The target is an anti-sigma factor antagonist from bacteria, and the sequence here may be only one domain of it. Proteins of this family help switch on genes by binding an anti-sigma factor, which frees the sigma factor it holds.

Target sequence: MFEIQTGEGGYLKLSGRLDAAESERALTQLNTLSQPITVDCSDLEYISSAGLGILLQTYKRLLGLGHTFKLVNMQPRVRNVFTYAGLDKFLLIE

The binder is a minibinder of 85 residues, built from helices.

Starting binder: DNAFRDYDFLLDLVLDLILEFGDYSEEQKRIIRRIFRREKRVARRRIRRVRRRFDNPEEAEEEIEDIVMEVLRQIQKSIEYALDN

The site on the target combines a greasy surface, including L52, L56, V81, A85 and F90, with polar S48 and S49 and charged R17, D19 and K60. The binder meets it with helices 1 and 3. On helix 1, L10, L13 and L17 lie along the target's S49 to Y59 stretch, and D16 forms a salt bridge with its K60. On helix 3, E65 reaches the target's S48 and S49, while M69, L72 and R73 cover its V81, A85 and Y84. Structures and outcomes alike are computed: each change in binding reflects how a prediction model rates the modelled interface, and nothing is measured.

Each mutant is built on the template, the best design so far. Try to guess each outcome before reading on.

The first mutant carries four substitutions: Y to L at position 7, F to L at position 21, E to I at position 65 and L to M at position 72. In the template, Y7 touches the target's S49, F21 its L63 and F90, and L72 its A85. E65 lies against S48 and hydrogen-bonds to both the backbone and the side chain of S49. With these substitutions, the complex is predicted to form far less readily, so the template stays. The binder shifts on the target, L7 loses its contact, L21 keeps only F90, and I65 turns to V81. M72 still meets A85. Isoleucine cannot replace the hydrogen bonds of E65, which may contribute, but the four changes are not separated.

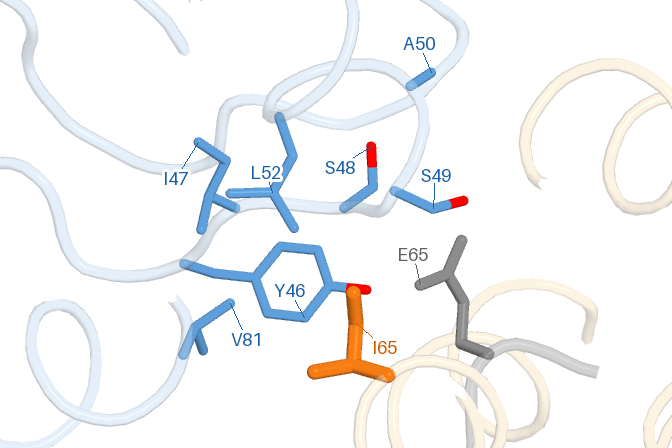
E to I at position 65, with the target's Y46, I47, S48, S49, A50, L52 and V81; the old side chain is gray, the new one orange and the target blue. These views use one predicted model apiece and draw its polar contacts as dashes; a bond that most other predictions lack is treated as absent in the text.

The next mutant has one substitution, E to S at position 65 on helix 3, where the glutamate has the S48 and S49 contacts just described. Predicted affinity for this variant goes up, and S65 joins the template. The serine keeps its place against the target's S48 and its hydrogen bond to the backbone of S49, giving up only the bond to the S49 side chain. Nearby, V14 now reaches L87, L17 reaches F90 and V68 reaches S49, while L13 leaves G53 and L72 loses its firm hold on A85. A small, neutral polar residue probably suits this spot better than a larger charged one.

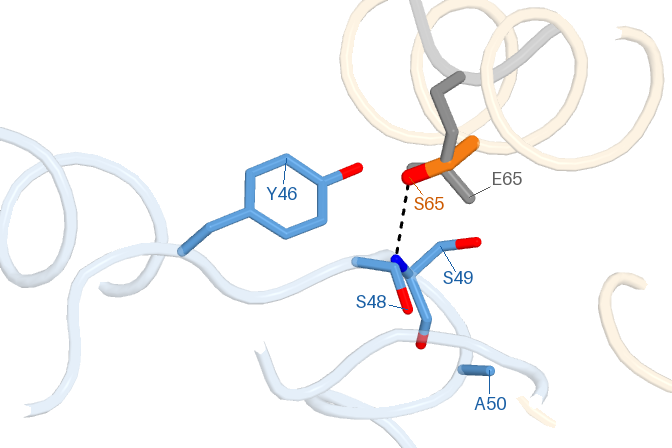
E to S at position 65, with the target's Y46, S48, S49 and A50.

Now F to L at position 21, S to K at position 65, M to N at position 69 and R to L at position 73. F21 touches the target's Y59, L63 and F90; S65 holds S48 and S49; M69 sits among S48, S49, L52, V81 and Y84; R73 lies against Y84 and hydrogen-bonds to it. Predicted classification: strongly affinity-reducing. The template is unchanged. The model cannot place this mutant reliably, so its new contacts are unknown. Polar asparagine is a poor match for greasy L52 and V81, one possible reason among several.

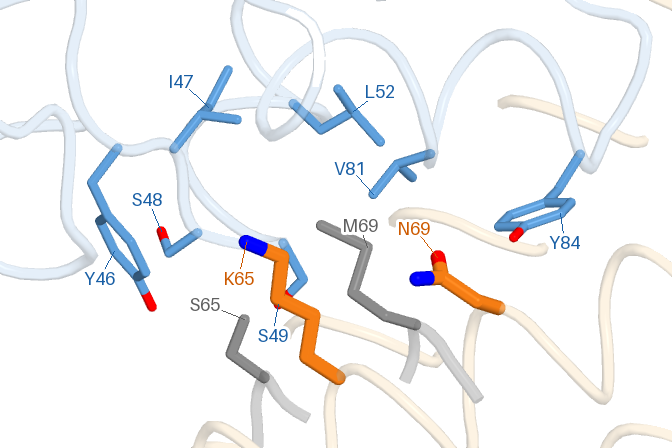
M to N at position 69 and S to K at position 65, with the target's Y46, I47, S48, S49, L52, V81 and Y84.

Another mutant combines L to F at position 13, L to H at position 17, I to K at position 18 and L to D at position 72. On helix 1, L13 covers the target's L56 and Q57, L17 covers L56, Y59 and F90, and I18 meets A85. On helix 3, L72 lightly touches L52, Y84 and A85. Introduced into the template, the set is predicted to produce a large loss in binding, and it is dropped. Again no reliable placement emerges. Three of the substitutions put polar or charged groups where greasy ones were, which probably hurts, though no single one can be blamed.

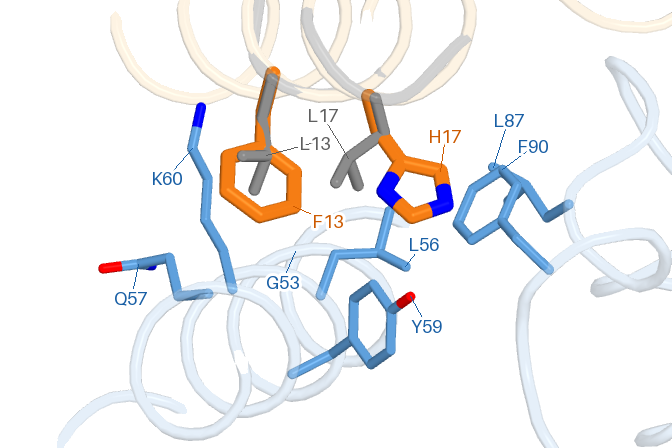
L to F at position 13 and L to H at position 17, laid onto the earlier design's pose, with the target's G53, L56, Q57, Y59, K60, L87 and F90.

Next come F to G at position 9, E to D at position 20, E to K at position 62 and L to E at position 72. F9 lies on the target's Q57, E20 grazes L63, E62 forms a salt bridge with R17, and L72 has the light contacts noted above. Relative to the template, this mutant is predicted to bind far worse, and the template stays. G9 and D20 touch nothing, K62 only grazes Y46, and E72 rests on A85. V14 loses L87, M69 loses S48 and S49, and E61 now sits near D19, which has the same charge. Lysine cannot pair with positively charged R17, a likely part of the cost.

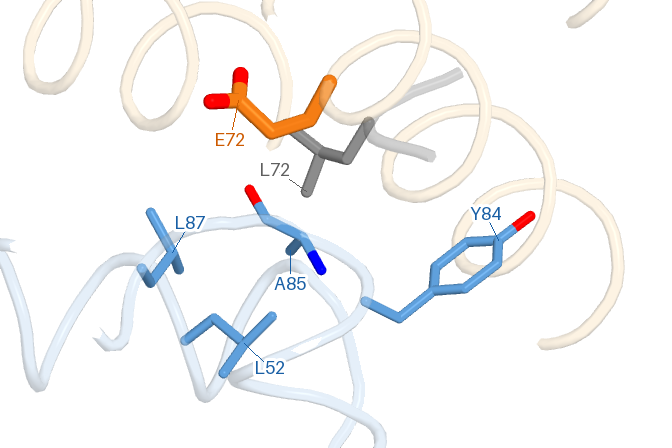
L to E at position 72, with the target's L52, Y84, A85 and L87.

The following mutant has F to A at position 9, D to E at position 16, L to A at position 17 and L to T at position 72. F9 touches the target's Q57, D16 bridges to K60, L17 covers L56, Y59 and F90, and L72 has its light contacts. Due to these substitutions, the interaction is predicted to be severely undermined; none is kept. E16 preserves the salt bridge, and T72 gains a hydrogen bond to the backbone of Y84 while resting on A85. But A9 touches nothing and A17 only grazes F90. Alanine is probably too small to cover what leucine covered, though the result belongs to the whole set.

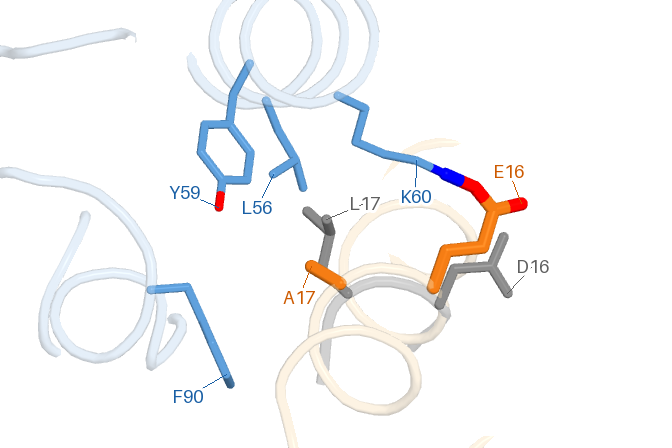
L to A at position 17 and D to E at position 16, with the target's L56, Y59, K60 and F90.

Consider L to F at position 10, L to I at position 13, D to N at position 16 and E to Q at position 62. L10 sits on the target's S49 and L52, L13 on L56 and Q57, while D16 and E62 form salt bridges with K60 and R17. With this set, the complex is predicted to form far less readily, and the template stands. The mutant has no trustworthy placement. Asparagine and glutamine are neutral, so neither salt bridge can survive, a plausible share of the loss.

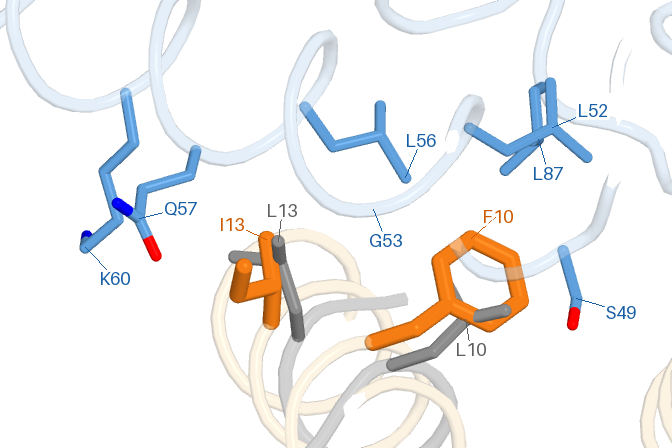
L to F at position 10 and L to I at position 13, with the target's S49, L52, G53, L56, Q57, K60 and L87.

Then V to M at position 14, E to L at position 61, S to N at position 65 and R to W at position 73. V14 meets the target's L87, E61 lies on A20, S65 holds S48 and S49, and R73 both touches and hydrogen-bonds to Y84. Predicted affinity for this variant goes down, and the template is kept. M14 stays on L87, and N65 even adds a hydrogen bond to the S49 side chain. L61 only grazes A20, and W73 touches Y84 without the hydrogen bond. L10 loses L52, and M69 loses S48 and V81. These contacts do not settle which change matters.

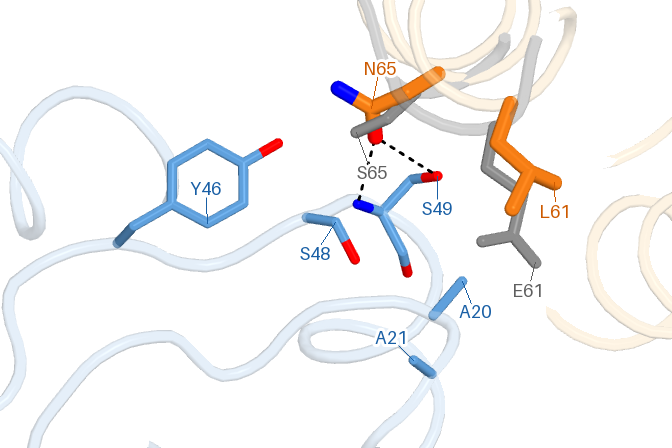
S to N at position 65 and E to L at position 61, with the target's A20, A21, Y46, S48 and S49.

The next set is L to I at position 17, I to Y at position 18, F to G at position 21 and Q to R at position 76. L17 touches the target's L56, Y59 and F90; I18 meets A85; F21 covers Y59, L63 and F90; Q76, on helix 3, rests on A85 and hydrogen-bonds to its backbone. Predicted classification: affinity-enhancing. All four substitutions enter the template. I17 keeps its contacts and adds K60. Y18 lies on F90 and hydrogen-bonds to the backbone of A85. R76 hydrogen-bonds to the backbone of Y84 and touches A85 and G86, while G21 only grazes F90. E20 now pairs with K60. Tyrosine offers both an aromatic ring and a polar group, which may help, but the gain cannot be assigned to one change.

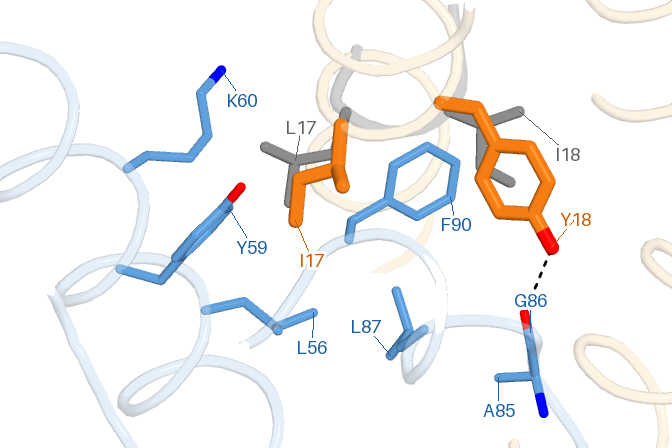
L to I at position 17 and I to Y at position 18, with the target's L56, Y59, K60, A85, G86, L87 and F90.

A single substitution follows, M to I at position 69 on helix 3, where methionine touches the target's S48, S49, L52 and V81. Introduced into the template, it is predicted to produce no net change in binding, and methionine stays. I69 touches only V81, and E61 loses a hydrogen bond to S48. Both residues are greasy, which may be what counts, though the lost contacts alone would suggest a cost.

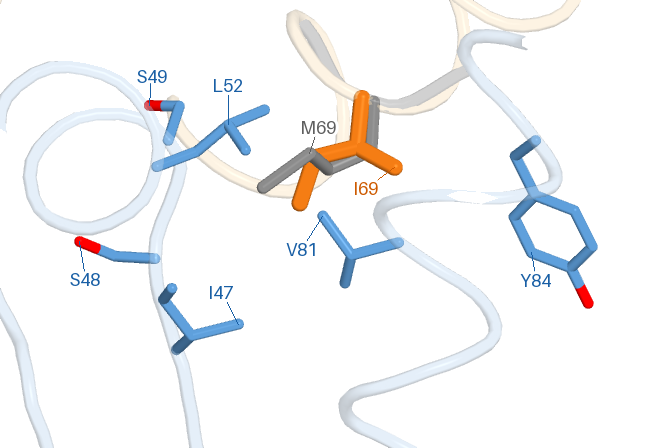
M to I at position 69, with the target's I47, S48, S49, L52, V81 and Y84.

Another mutant has L to V at position 10, E to Q at position 20, G to F at position 22 and R to I at position 73. L10 covers the target's S49 and L52, E20 bridges to K60, G22, in a loop, grazes F90, and R73 lies on Y84. Relative to the template, it is predicted to bind worse, and it is set aside. F22 gains contact with K89 and F90, and I73 keeps Y84. However, V10 and Q20 make only light contacts. Neutral glutamine cannot hold the salt bridge, one possible reason.

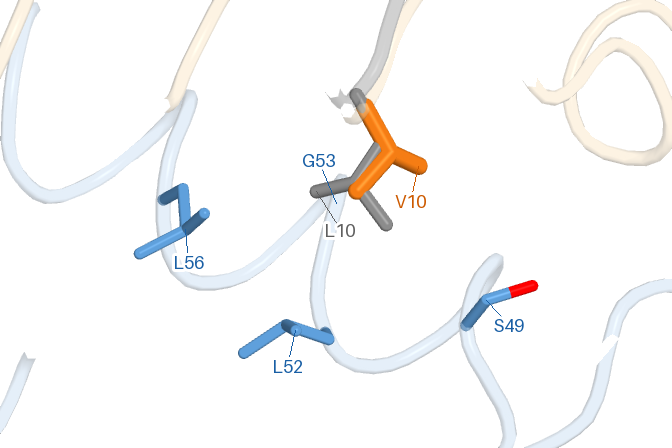
L to V at position 10, with the target's S49, L52, G53 and L56.

Next is V to T at position 68 on helix 3, where valine touches the target's S49. Due to this substitution, the interaction is predicted to be undisturbed, and valine remains in the template. T68 still touches S49. The two side chains are close in size, which probably explains the tie.

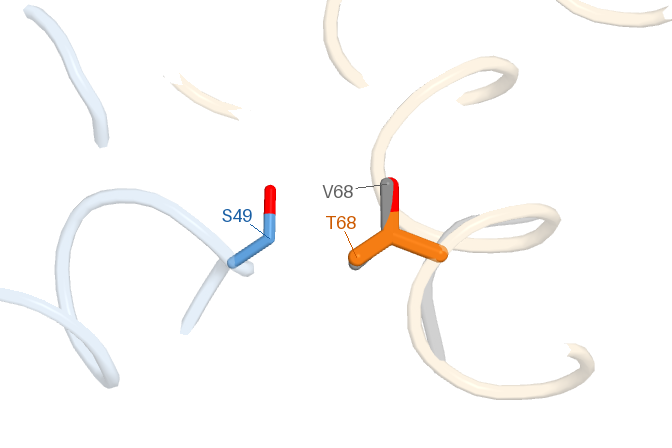
V to T at position 68, with the target's S49.

Now L to A at position 10, G to Y at position 22, Y to K at position 24 and E to Q at position 62. L10 covers the target's S49 and L52, G22 and Y24 graze F90 from a loop, and E62 bridges to R17. With this set, the complex is predicted to form less readily, so the template stays. Y22 gains a firmer contact with F90, and F9 reaches G53 and I54. Yet A10 and Q62 touch only lightly, K24 touches nothing, and L72 loses A85. Alanine's small size at position 10 may contribute.

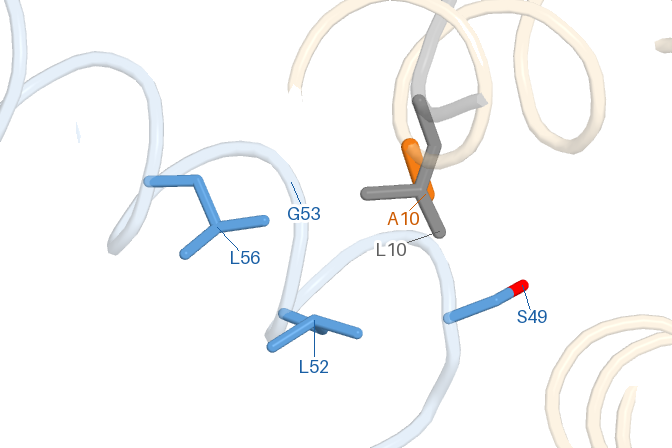
L to A at position 10, with the target's S49, L52, G53 and L56.

The following set is D to K at position 6, E to A at position 62, V to I at position 68 and R to K at position 73. D6 touches nothing, E62 bridges to the target's R17, V68 touches S49, and R73 lies on Y84. Predicted affinity for this variant stays the same, and the template is not changed. I68 and K73 keep their contacts, while K6 and A62 have none. E61 loses hydrogen bonds to S48 and to the backbone of A20, but also its closeness to like-charged D19. Why the losses cost nothing overall is not clear from the contacts.

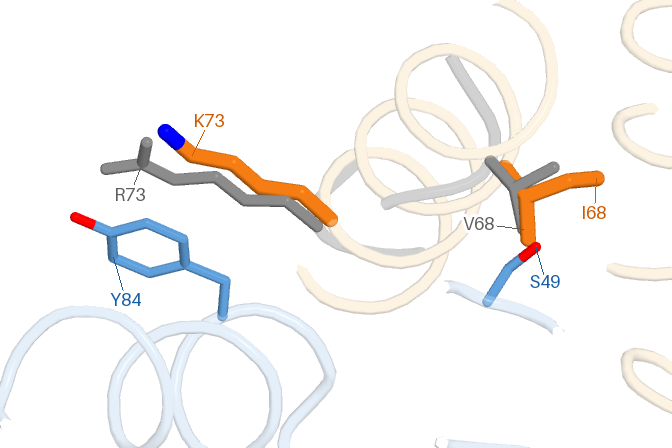
V to I at position 68 and R to K at position 73, with the target's S49 and Y84.

Then L to W at position 10, E to V at position 62, R to G at position 73 and R to T at position 76. L10 covers the target's S49 and L52, E62 bridges to R17, R73 lies on Y84, and R76 hydrogen-bonds to the backbone of Y84 and touches A85 and G86. Predicted classification: strongly affinity-reducing. The template holds. No placement can be trusted here. Tryptophan is much bulkier than leucine and may not fit, but three other contacts change too.

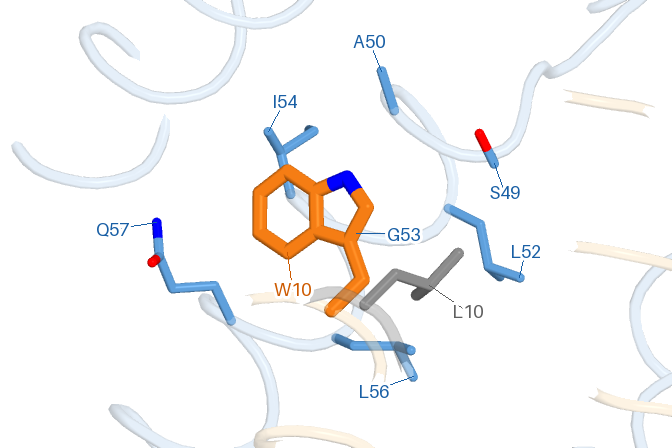
L to W at position 10, with the target's S49, A50, L52, G53, I54, L56 and Q57.

Another mutant has L to P at position 13, S to N at position 65, L to F at position 72 and R to K at position 73. L13 covers the target's L56, Q57 and K60, S65 holds S48 and S49, L72 meets A85, and R73 lies on Y84. Introduced into the template, the set is predicted to produce a large loss in binding, and it is rejected. N65 gains hydrogen bonds to the side chains of Y46 and S49, and F72 keeps A85. P13 and K73 touch only lightly, E20 loses K60, and M69 loses S48 and S49. Proline fits poorly inside a helix, a likely contributor.

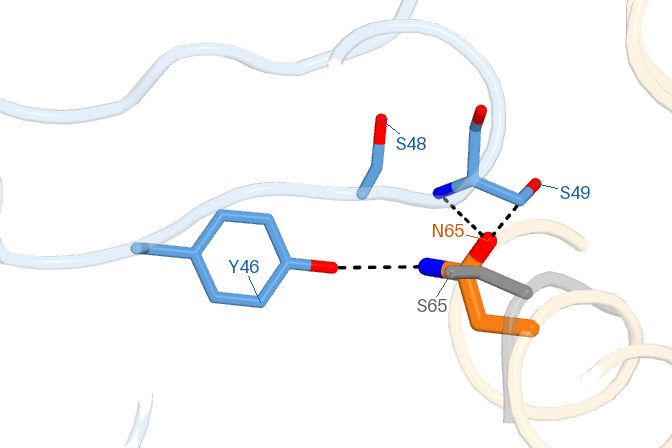
S to N at position 65, with the target's Y46, S48 and S49.

Next, S to A at position 65 alone, where serine touches the target's S48 and hydrogen-bonds to the backbone of S49. Relative to the template, this mutant is predicted to bind far worse, so serine stays. A65 only grazes S49, and E61 loses its hydrogen bonds to S48 and the backbone of A20. Alanine is also small but has no polar group to replace the lost hydrogen bond, the likely reason.

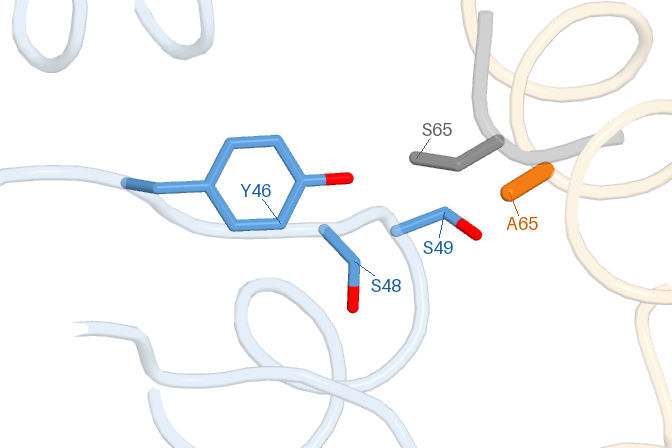
S to A at position 65, with the target's Y46, S48 and S49.

Another single substitution is L to M at position 15 on helix 1, where leucine touches nothing on the target. Due to this substitution, the interaction is predicted to be undisturbed, and leucine stays. M15 makes no contact either, which fits the tie.

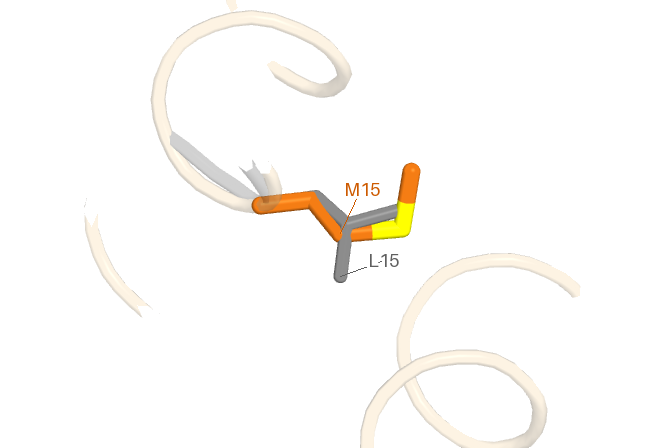
L to M at position 15, with no target residue close enough to be drawn.

The overall best is therefore the template with S65, I17, Y18, G21 and R76, predicted to bind far better than the starting binder.

Final binder: DNAFRDYDFLLDLVLDIYLEGGDYSEEQKRIIRRIFRREKRVARRRIRRVRRRFDNPEEAEEEISDIVMEVLRQIRKSIEYALDN

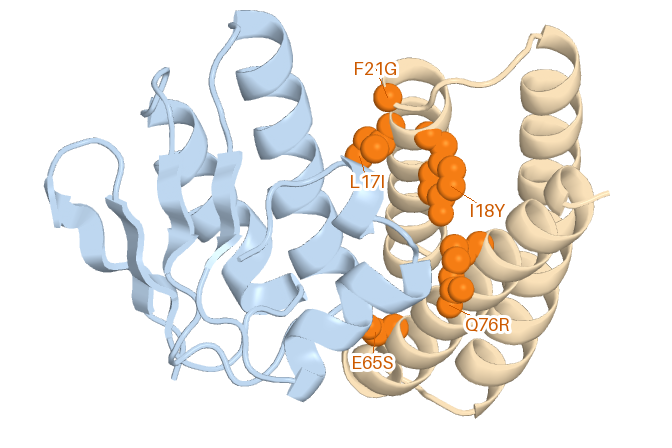
The whole final complex, with the target pale blue, the binder pale orange and the side chains that differ from the start as orange spheres.

What does this target want from a binder? The clearest lesson is at position 65, facing the target's S48 and S49. The predictions favor a small side chain that can hydrogen-bond: serine beats glutamate, and alanine alone is predicted to cost a great deal. Lysine, isoleucine and asparagine appear only in losing sets, asparagine despite its extra hydrogen bonds.

Along helix 1, the predictions favor greasy residues facing the target's S49 to K60 stretch and F90: leucine at 10 and 13, and isoleucine or leucine at 17. Every replacement tried at 10 and 13, and the small or polar ones at 17, fall in losing sets, so the blame is shared. Tyrosine at 18 belongs to a winning set, and lysine there to a losing one. Acids at 16 and 20 suit the target's K60, and their neutral replacements appear only in losing sets.

On helix 3, position 69 accepts methionine or isoleucine, and position 68 tolerates valine or threonine. Leucine at 72 is the safe choice, since every replacement sits in a losing set. Arginine at 76 reaches the target's Y84, A85 and G86 and came in with a winning set. The salt bridge from E62 to the target's R17 looks less essential, because one set without it ties. What to avoid, on these predictions, is a position 65 that cannot hydrogen-bond, and, with less certainty, charge in the greasy patch or proline within helix 1.